Designing an antibody against an M23 peptidase domain

A histidine on one of the target's strands is where both chains of this antibody meet it, flanked by valines, a phenylalanine and an aspartate. The target is a peptidase M23 domain-containing protein from Micrococcales, possibly just one domain of it.

Target sequence: MRIPVRRLAAIAAAAALWAWPVAAPHPIARPYLAPAGPYGPGHRGIDIRAPAGAEVRAPADGVVHFAGVVVDRPVLSIDHGGGVLSSYEPVVTTLAEGDVVRRGQVIGTLAAGHCTAGTCLHFGVRVDGRYVSPLLFLGGQPRAVLLPP

Starting antibody Fv: VH: DVQLQESGPSLVKPSQTLSLTCSVTGDSKKVKNWSWIRKFPGNRLEYMGYVFYNGQTYYNPSLKSRISITRDTSKNQYYLDLNSVTTEDTATYYCANYFMDYWGQGTLVTVSA VL: DIVLTQSPATLSVTPGNSVSLSCRASQSIEIELHWYQQKSHESPRLLIKYAFQRASGIPSRFSGSGSGTDFTLSINSVETEDFGMYFCQQDFSGPRTFGGGTKLEIK

Computed backbone of the complex, before any changes:
């Protein structure tokens, strides 16, 4: 499934601000990097620095889509409706699939060990099955005083 | 101990709106978010869309603007409206929860002049 | 849309034998592949979620494996009650899609 370029741009231009999933300061250790091709290397989200045990919070209302351990990493994902899903790893949670979450609600705690160098949260966003930069949904300002259209 | 039951007409004429109701009984705490699915002759299943507890929806693009899924939480009822039907909309229609681990029994809807 | 291709279309088995059913996705869906059983005149029944997790009440003779694009449902020691249709379904990308099904029938 492809999202048209104009639809992606419209989503970015009209995006409501999501809450950051970890408390400030939340520097980005590794930015989003769109893959060169459908199977090329890239980074499917952002890695946000935060201490182990930090509270992780829902950026928007939604329903827990997945909560479980994949191999050895706890993974959580939330469906926000309209084809928008967010994902969090490594996050230990007591939530179960189907649980309702509200914007700002604690959804789990950040586990150690899965980001290179230090502790970080991998935070991903999919729109209609395509990973996009989570910054499109978060209220960050680029250094260059907002990117021109 | 959650039971889902589809209800509505079994025969609809082309160009009309197909309207179905899903009624939920039993432990409704397990079913807060609703899906509609249909099965065509020949065993092809199609996911139609969902409505969440907060009114957010998702609709299959193949149904374009013909579909509406709504809810009445005071009645534990969920509704499917499919506009401008053709004979190709003949199918067995199921309601289910978001994860599709609870399903209704299904209702066959035939679209025929 | 993500296309799920199931093979074989029909699988004949003598009760007591084991079988494997295949589902291949047109692109990676990670582990977001689910398996359903549907017997004649019944609603679909969830068997396996997220490639390998048995749903509540599902006998241990059912198991799932795979990730990415290639997935398998295995049934050890098929019982007479297991005959019917089997569908895979993905919820990685909207719209959710189903495979075309595999009919499991008595040999």
């Amino acid at each position: 499934m492809r999202i048209p370029v104009r639809r992606l741009a419209a989503i970015a231009a009209a995006a409501a601000l999501w809450a950051w999933p970890v408390a400030a300061p939340h520097p980005i250790a590794r930015p989003y990097l769109a893959p060169a091709g459908p199977y090329g290397p890239g980074h499917r989200g952002i890695d946000i620095r935060a201490p182990a045990g930090a509270e992780v919070r829902a950026p928007a209302d939604g329903v827990v889509h997945f909560a479980g351990v994949v191999v050895d990493r706890p993974v959580l994902s939330i469906d926000h409706g309209g084809g928008v899903l967010s994902s969090y790893e490594p996050v230990v949670t007591t939530l179960a699939e189907g649980d309702v979450v509200r914007r700002g609600q604690v959804i789990g705690t950040l586990a150690a060990g899965h980001c290179t160098a230090g502790t970080c949260l991998h935070f991903g966003v999919r729109v209609d099955g395509r990973y996009v930069s989570p910054l499109l949904f978060l209220g960050g300002q680029p250094r260059a005083v907002l990117l021109p259209p | 101990d959650v039971q889902l039951q589809e209800s509505g007409p079994s025969l609809v004429k082309p160009s009309q709106t197909l309207s179905l109701t899903c009624s939920v009984t039993g432990d409704s705490k397990k079913v807060k978010n609703w899906s509609w699915i249909r099965k065509f002759p020949g065993n092809r299943l199609e996911y139609m869309g969902y409505v969440f507890y907060n009114g957010q929806t998702y609709y299959n693009p193949s149904l374009k603007s013909r579909i509406s899924i709504t809810r009445d939480t005071s009645k534990n009822q969920y509704y499917l409206d499919l506009n401008s039907v053709t004979t190709e909309d003949t199918a067995t229609y199921y309601c289910a929860n978001y994860f599709m681990d609870y399903w209704g029994q299904g209702t066959l809807v035939t679209v025929s002049a | 849309d993500i296309v799920l291709t199931q093979s074989p279309a029909t699988l004949s088995v003598t009760p007591g034998n084991s079988v494997s059913l295949s589902c291949r996705a047109s692109q990676s869906i990670e582990i977001e592949l689910h398996w359903y059983q549907q017997k004649s005149h019944e609603s679909p029944r969830l068997l396996i979620k997220y490639a390998f997790q048995r749903a509540s009440g599902i006998p241990s003779r059912f198991s799932g494996s795979g990730s990415g694009t290639d997935f398998t449902l295995s049934i050890n020691s098929v019982e007479t009650e297991d005959f019917g249709m089997y569908f895979c379904q993905q919820d990685f990308s909207g719209p959710r899609t189903f495979g075309g099904g595999t009919k499991l029938e008595i040999k």

All structures and binding effects here come from a computer model, with nothing measured experimentally. Antibody residues carry H: or L: for the heavy or light chain, target residues have no prefix, and numbering is sequential along each chain.

The histidine, H65, forms hydrogen bonds with H:Y98 and L:E32. Heavy-chain aromatics cover V63, D79 and the glycines G81 to G83, while light-chain glutamates pair with R44 and R126. Each candidate is made from and compared with the working design, the best so far.

What does a hydroxyl do in H:F99Y, where the CDR-H3 phenylalanine rests against E97 and G98? Computed binding goes down. The tyrosine keeps those contacts and hydrogen-bonds to the backbones of V64, H65 and G98, but these bonds may not repay the cost of stripping water from the polar groups.

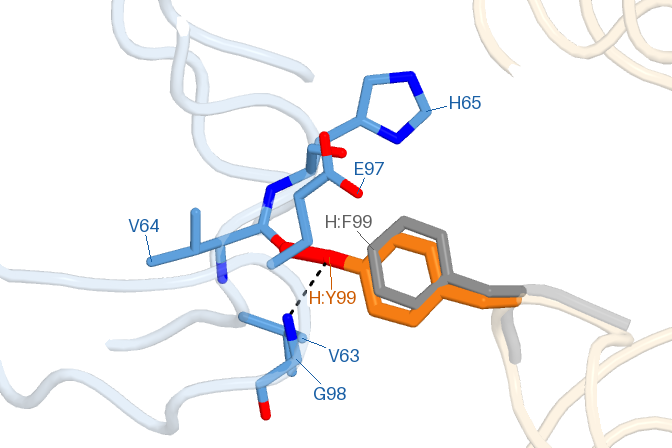
H:F99Y near V64, H65, E97 and G98, with the old side chain gray, the new one orange and target residues blue. In every panel, a dashed line is a polar contact in that particular model; the description keeps to bonds found in a majority of the models.

In CDR-H2, H:F52 lies against V63, D79 and G81, while in CDR-H3, H:Y98 hydrogen-bonds to H65 and D79. How do H:F52K and H:Y98F fare together? The candidate scores far below the working design, and the model cannot place it reliably. Losing either the ring or the hydroxyl could be responsible.

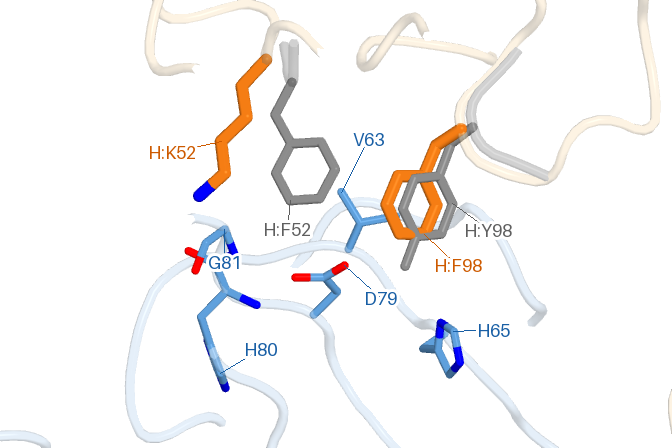
H:F52K and H:Y98F laid onto the earlier pose, beside V63, H65, D79 and G81.

Can H:F52H alone cover that V63, D79 and G81 patch with a different ring? The modelled interface deteriorates sharply. No dependable structure emerges, though histidine is plausibly too small and polar to substitute for phenylalanine.

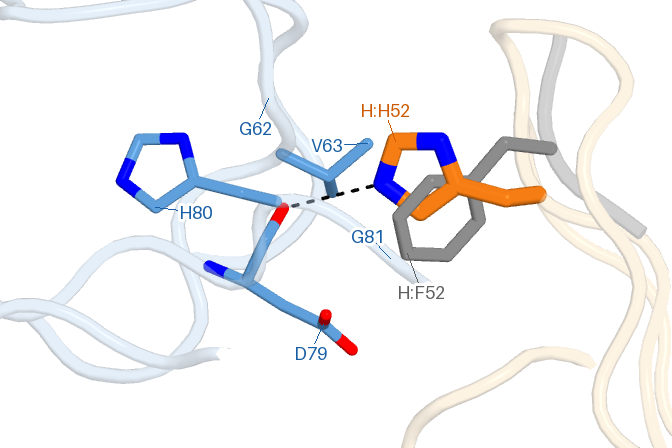
H:F52H beside V63, D79 and G81.

What happens when L:S93A removes the CDR-L3 hydroxyl that bonds to the backbone of D128? The candidate is predicted to bind more tightly and becomes the working design. Alanine only grazes D128 and G129, so new contacts do not explain the gain. Perhaps the hydroxyl is better satisfied in water.

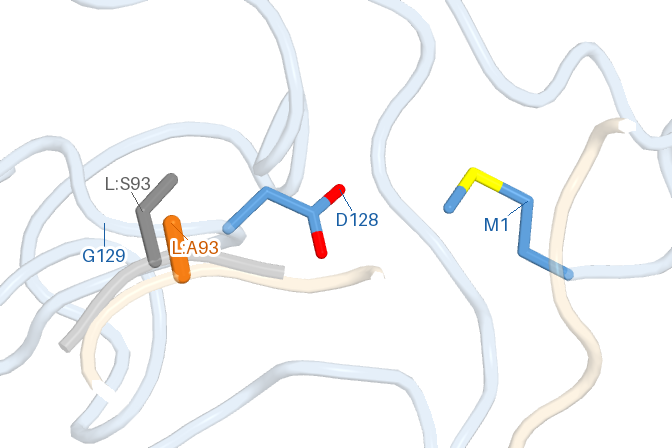
L:S93A beside D128 and G129.

Since H:F52 touches the acidic D79 as well as V63 and G81, how does a positive charge do in H:F52R? Computed binding drops steeply. Arginine bonds to the backbones of D79 and H80 and touches G81, but forms no salt bridge. H:Y50 loses its bond to D79 and H:Y53 its bond to the V101 backbone, suggesting that the long side chain unsettles its neighbours.

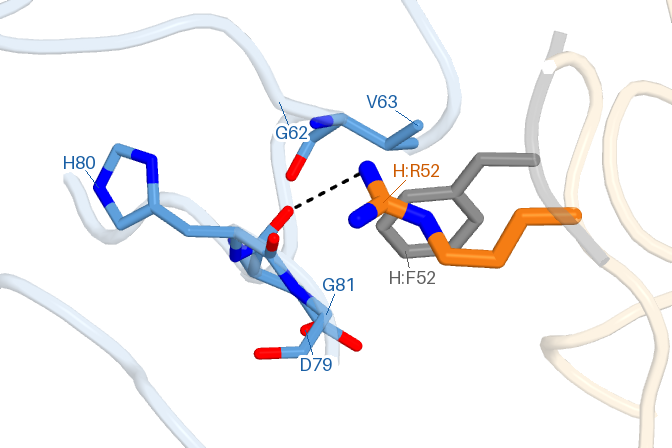
H:F52R with V63, D79, H80 and G81.

Next door, H:Y53 lies across V63, V100 and R102 and bonds to the V101 backbone, whereas L:Q53 in CDR-L2 just brushes F66. What follows from H:Y53R with L:Q53L? This pair scores below the working design. Arginine scarcely reaches V100, leucine makes no lasting contact, and H:F52 leaves G81. New polar contacts, including an H:K32 salt bridge to D99, may not offset the lost aromatic packing, although neither replacement is tested alone.

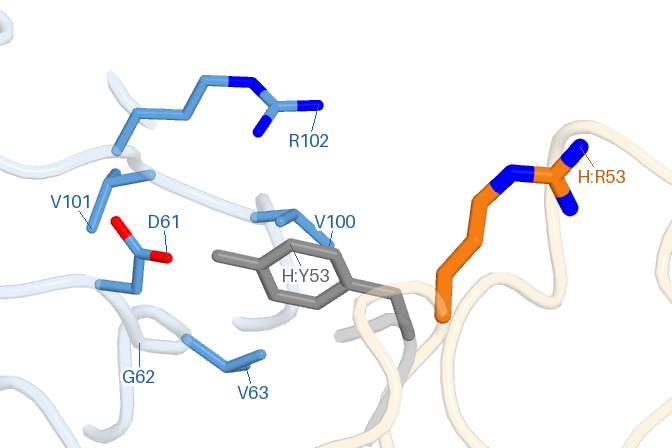
H:Y53R near V63, V100, V101 and R102.

What about H:M100L, at a CDR-H3 position with no stable target contact, together with L:A93S, where alanine skims D128 and G129? Binding is predicted to be weaker. Leucine also stays off the target, and serine regains its bond to the D128 backbone. Undoing the earlier alanine gain is the likely cause, leaving the leucine's effect uncertain.

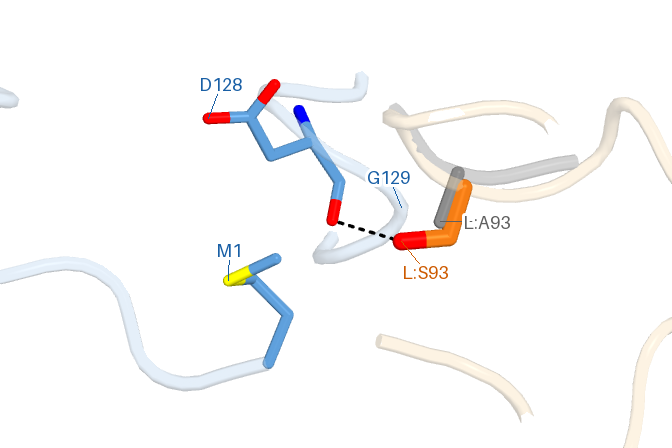
L:A93S next to D128 and G129.

Is there room for H:F52Y, which keeps the ring that covers V63, D79 and G81 and adds a hydroxyl? The candidate is predicted to bind far more weakly. Its placement is uncertain, so it is only an inference that the site cannot accommodate a longer, polar tip.

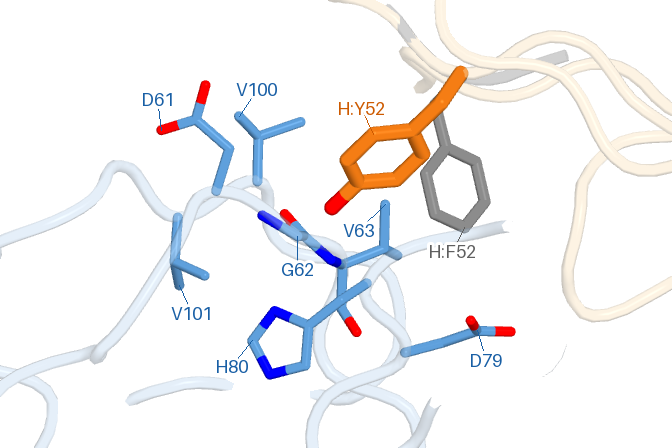
H:F52Y laid onto the earlier pose, near G62, V63, D79 and V101.

In CDR-L1, L:E32 bonds to H65 and forms a salt bridge with R126. What does L:E32H change? Computed binding is about level, and the glutamate stays. Histidine gives up both interactions to lean on F66, while L:A93 settles against G129 and some other contacts lapse, including the L:E30 salt bridge to R44. New packing may roughly balance the losses.

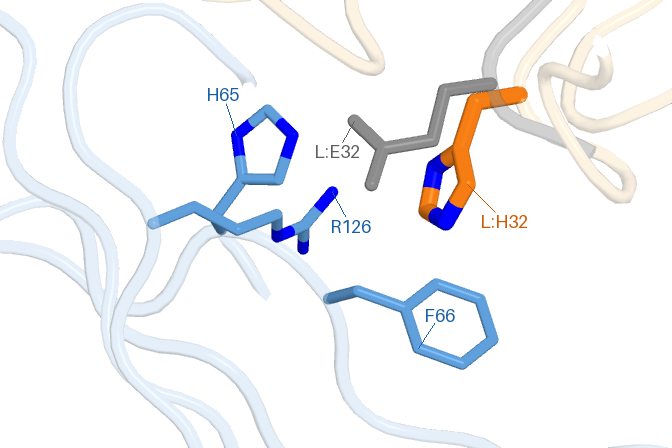
L:E32H among H65, F66 and R126.

How does the interface respond to H:Q56N, shortening a CDR-H2 residue that grazes H80 and G81, plus L:I31F, enlarging a CDR-L1 residue that sits on F66? The modelled interface improves, and both are carried forward. Asparagine bonds to the H80 backbone, and phenylalanine reaches V70. A better placed amide, a broader nonpolar contact or both could account for the gain.

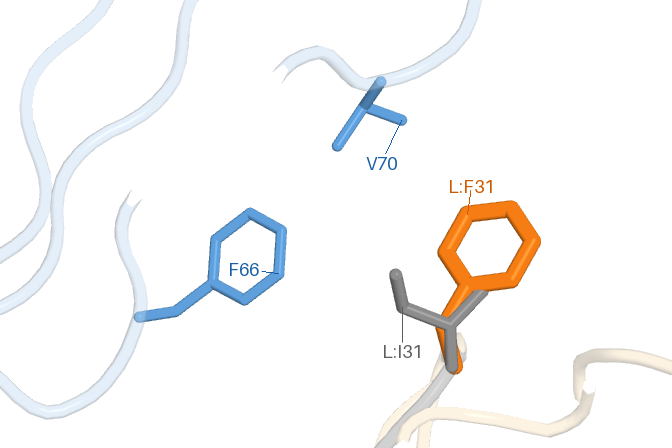
L:I31F beside F66 and V70.

What if H:F52W enlarges the ring on V63 and D79, while L:E30Q neutralizes the CDR-L1 glutamate that pairs with R44 and bonds to Y131? Computed binding goes down heavily, and no trustworthy pose results. Crowding by tryptophan would fit the sensitivity of H:F52, but the lost charge may contribute too.

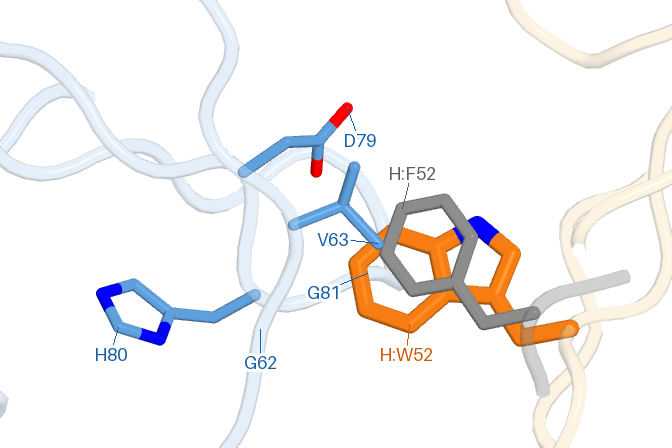
H:F52W near V63, D79 and G81.

H:N33 in CDR-H1 rests on V63, and L:A93 lightly touches D128 and G129. How do two serines, H:N33S and L:A93S, compare? They score below the working design. H:S33 hardly reaches V63, and L:S93 only skims its loop, this time without a hydrogen bond. Reduced packing or the returning hydroxyl could each be costly.

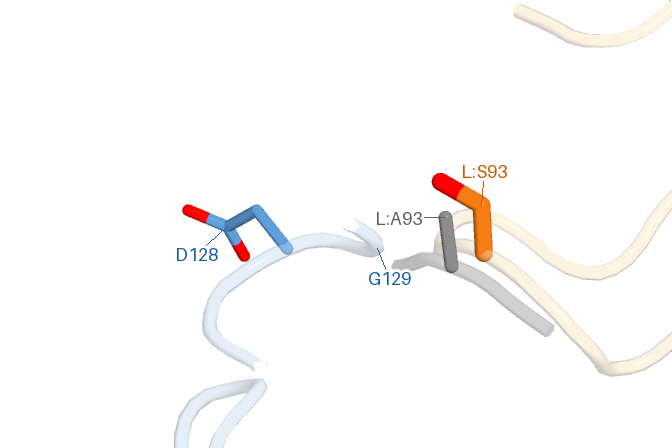
L:A93S with D128 and G129.

Does L:A55V matter, at a CDR-L2 alanine with no persistent target contact? Predicted binding is essentially unchanged, so alanine remains. Valine does not engage the target either, which probably explains the indifference, although H:N33 loses its packing against V63.

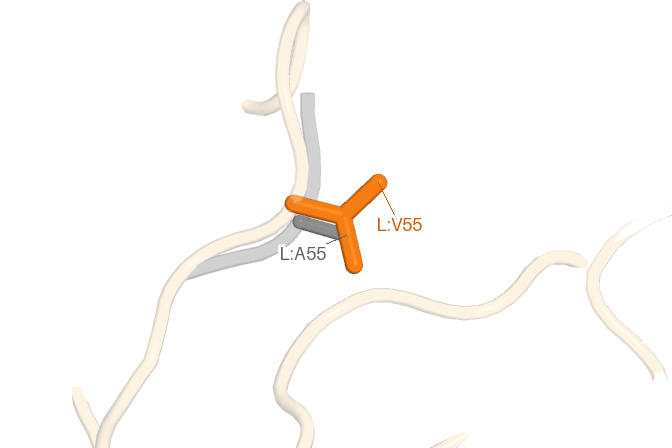
L:A55V, with no target residue close enough to draw.

L:D91 in CDR-L3 presses against H65, so what comes of L:D91S? Computed binding goes up, and serine joins the working design. The residue now hydrogen-bonds to H65 through its own backbone. A smaller, neutral side chain may allow that approach while avoiding the cost of partly burying a carboxylate.

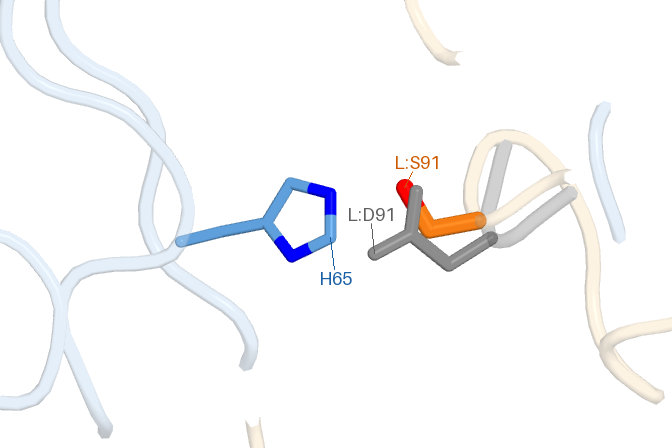
L:D91S beside H65.

H:F99 now contacts H65, E97 and G98, while L:P95 in CDR-L3 has no regular partner on the target. What do H:F99N and L:P95N do together? The candidate scores above the working design, and both are kept. H:N99 lies against E97 and bonds to its backbone. L:N95 stays off the target, but L:Q27 gains a bond to the G129 backbone. A compact amide may suit the E97 edge better than either ring, or removing proline may let the light chain adjust; the two effects cannot be separated.

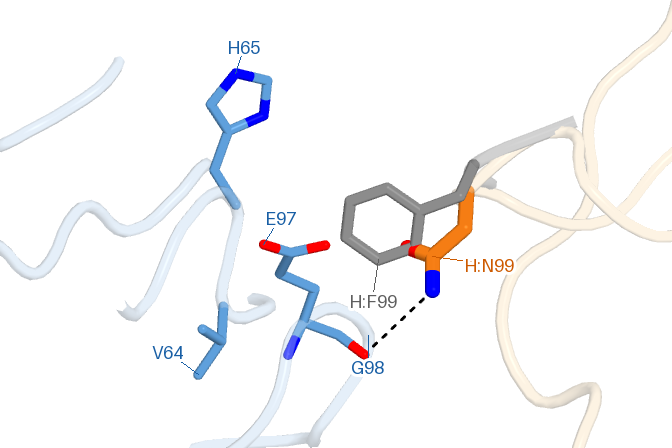
H:F99N near H65, E97 and G98.

This candidate is the best overall. It carries H:Q56N, H:F99N, L:I31F, L:D91S, L:S93A and L:P95N, has a confidently modelled interface, and is predicted to bind far more tightly than the starting antibody.

Final design: VH: DVQLQESGPSLVKPSQTLSLTCSVTGDSKKVKNWSWIRKFPGNRLEYMGYVFYNGNTYYNPSLKSRISITRDTSKNQYYLDLNSVTTEDTATYYCANYNMDYWGQGTLVTVSA VL: DIVLTQSPATLSVTPGNSVSLSCRASQSIEFELHWYQQKSHESPRLLIKYAFQRASGIPSRFSGSGSGTDFTLSINSVETEDFGMYFCQQSFAGNRTFGGGTKLEIK

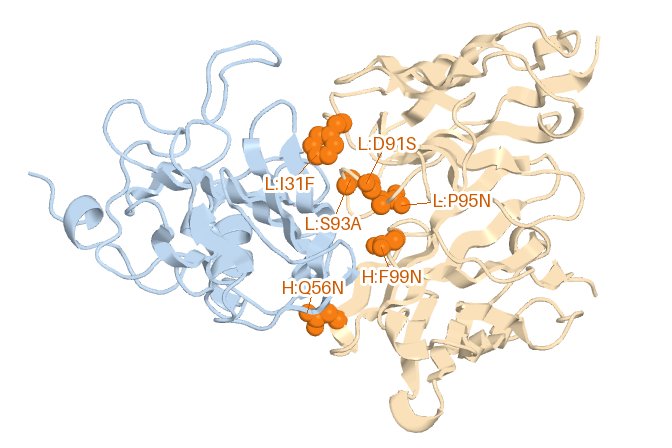
The whole final complex, with the target pale blue, the binder pale orange and side chains that differ from the start as orange spheres.

The predictions favor an aromatic core over V63, D79 and G81, with phenylalanine at H:F52. Histidine, arginine and tyrosine each do much worse there, as do lysine and tryptophan in paired replacements. Around it, the best model keeps tyrosines that both pack and hydrogen-bond: H:Y50 at D79, H:Y53 along V100 to R102, and H:Y98 between D79 and H65.

On the light chain, they favor a small, neutral L:S91 beside H65 and a hydroxyl-free L:A93 beside D128. L:E30 and L:E32 retain their arginine partners, although histidine is tolerated in place of L:E32. With support only from pairs, the predictions also favor an aromatic L:F31 over F66 and V70, and short amides, H:N56 and H:N99, facing target backbone. What to avoid is trading core packing for charge, or assuming that an extra hydrogen bond means tighter predicted binding.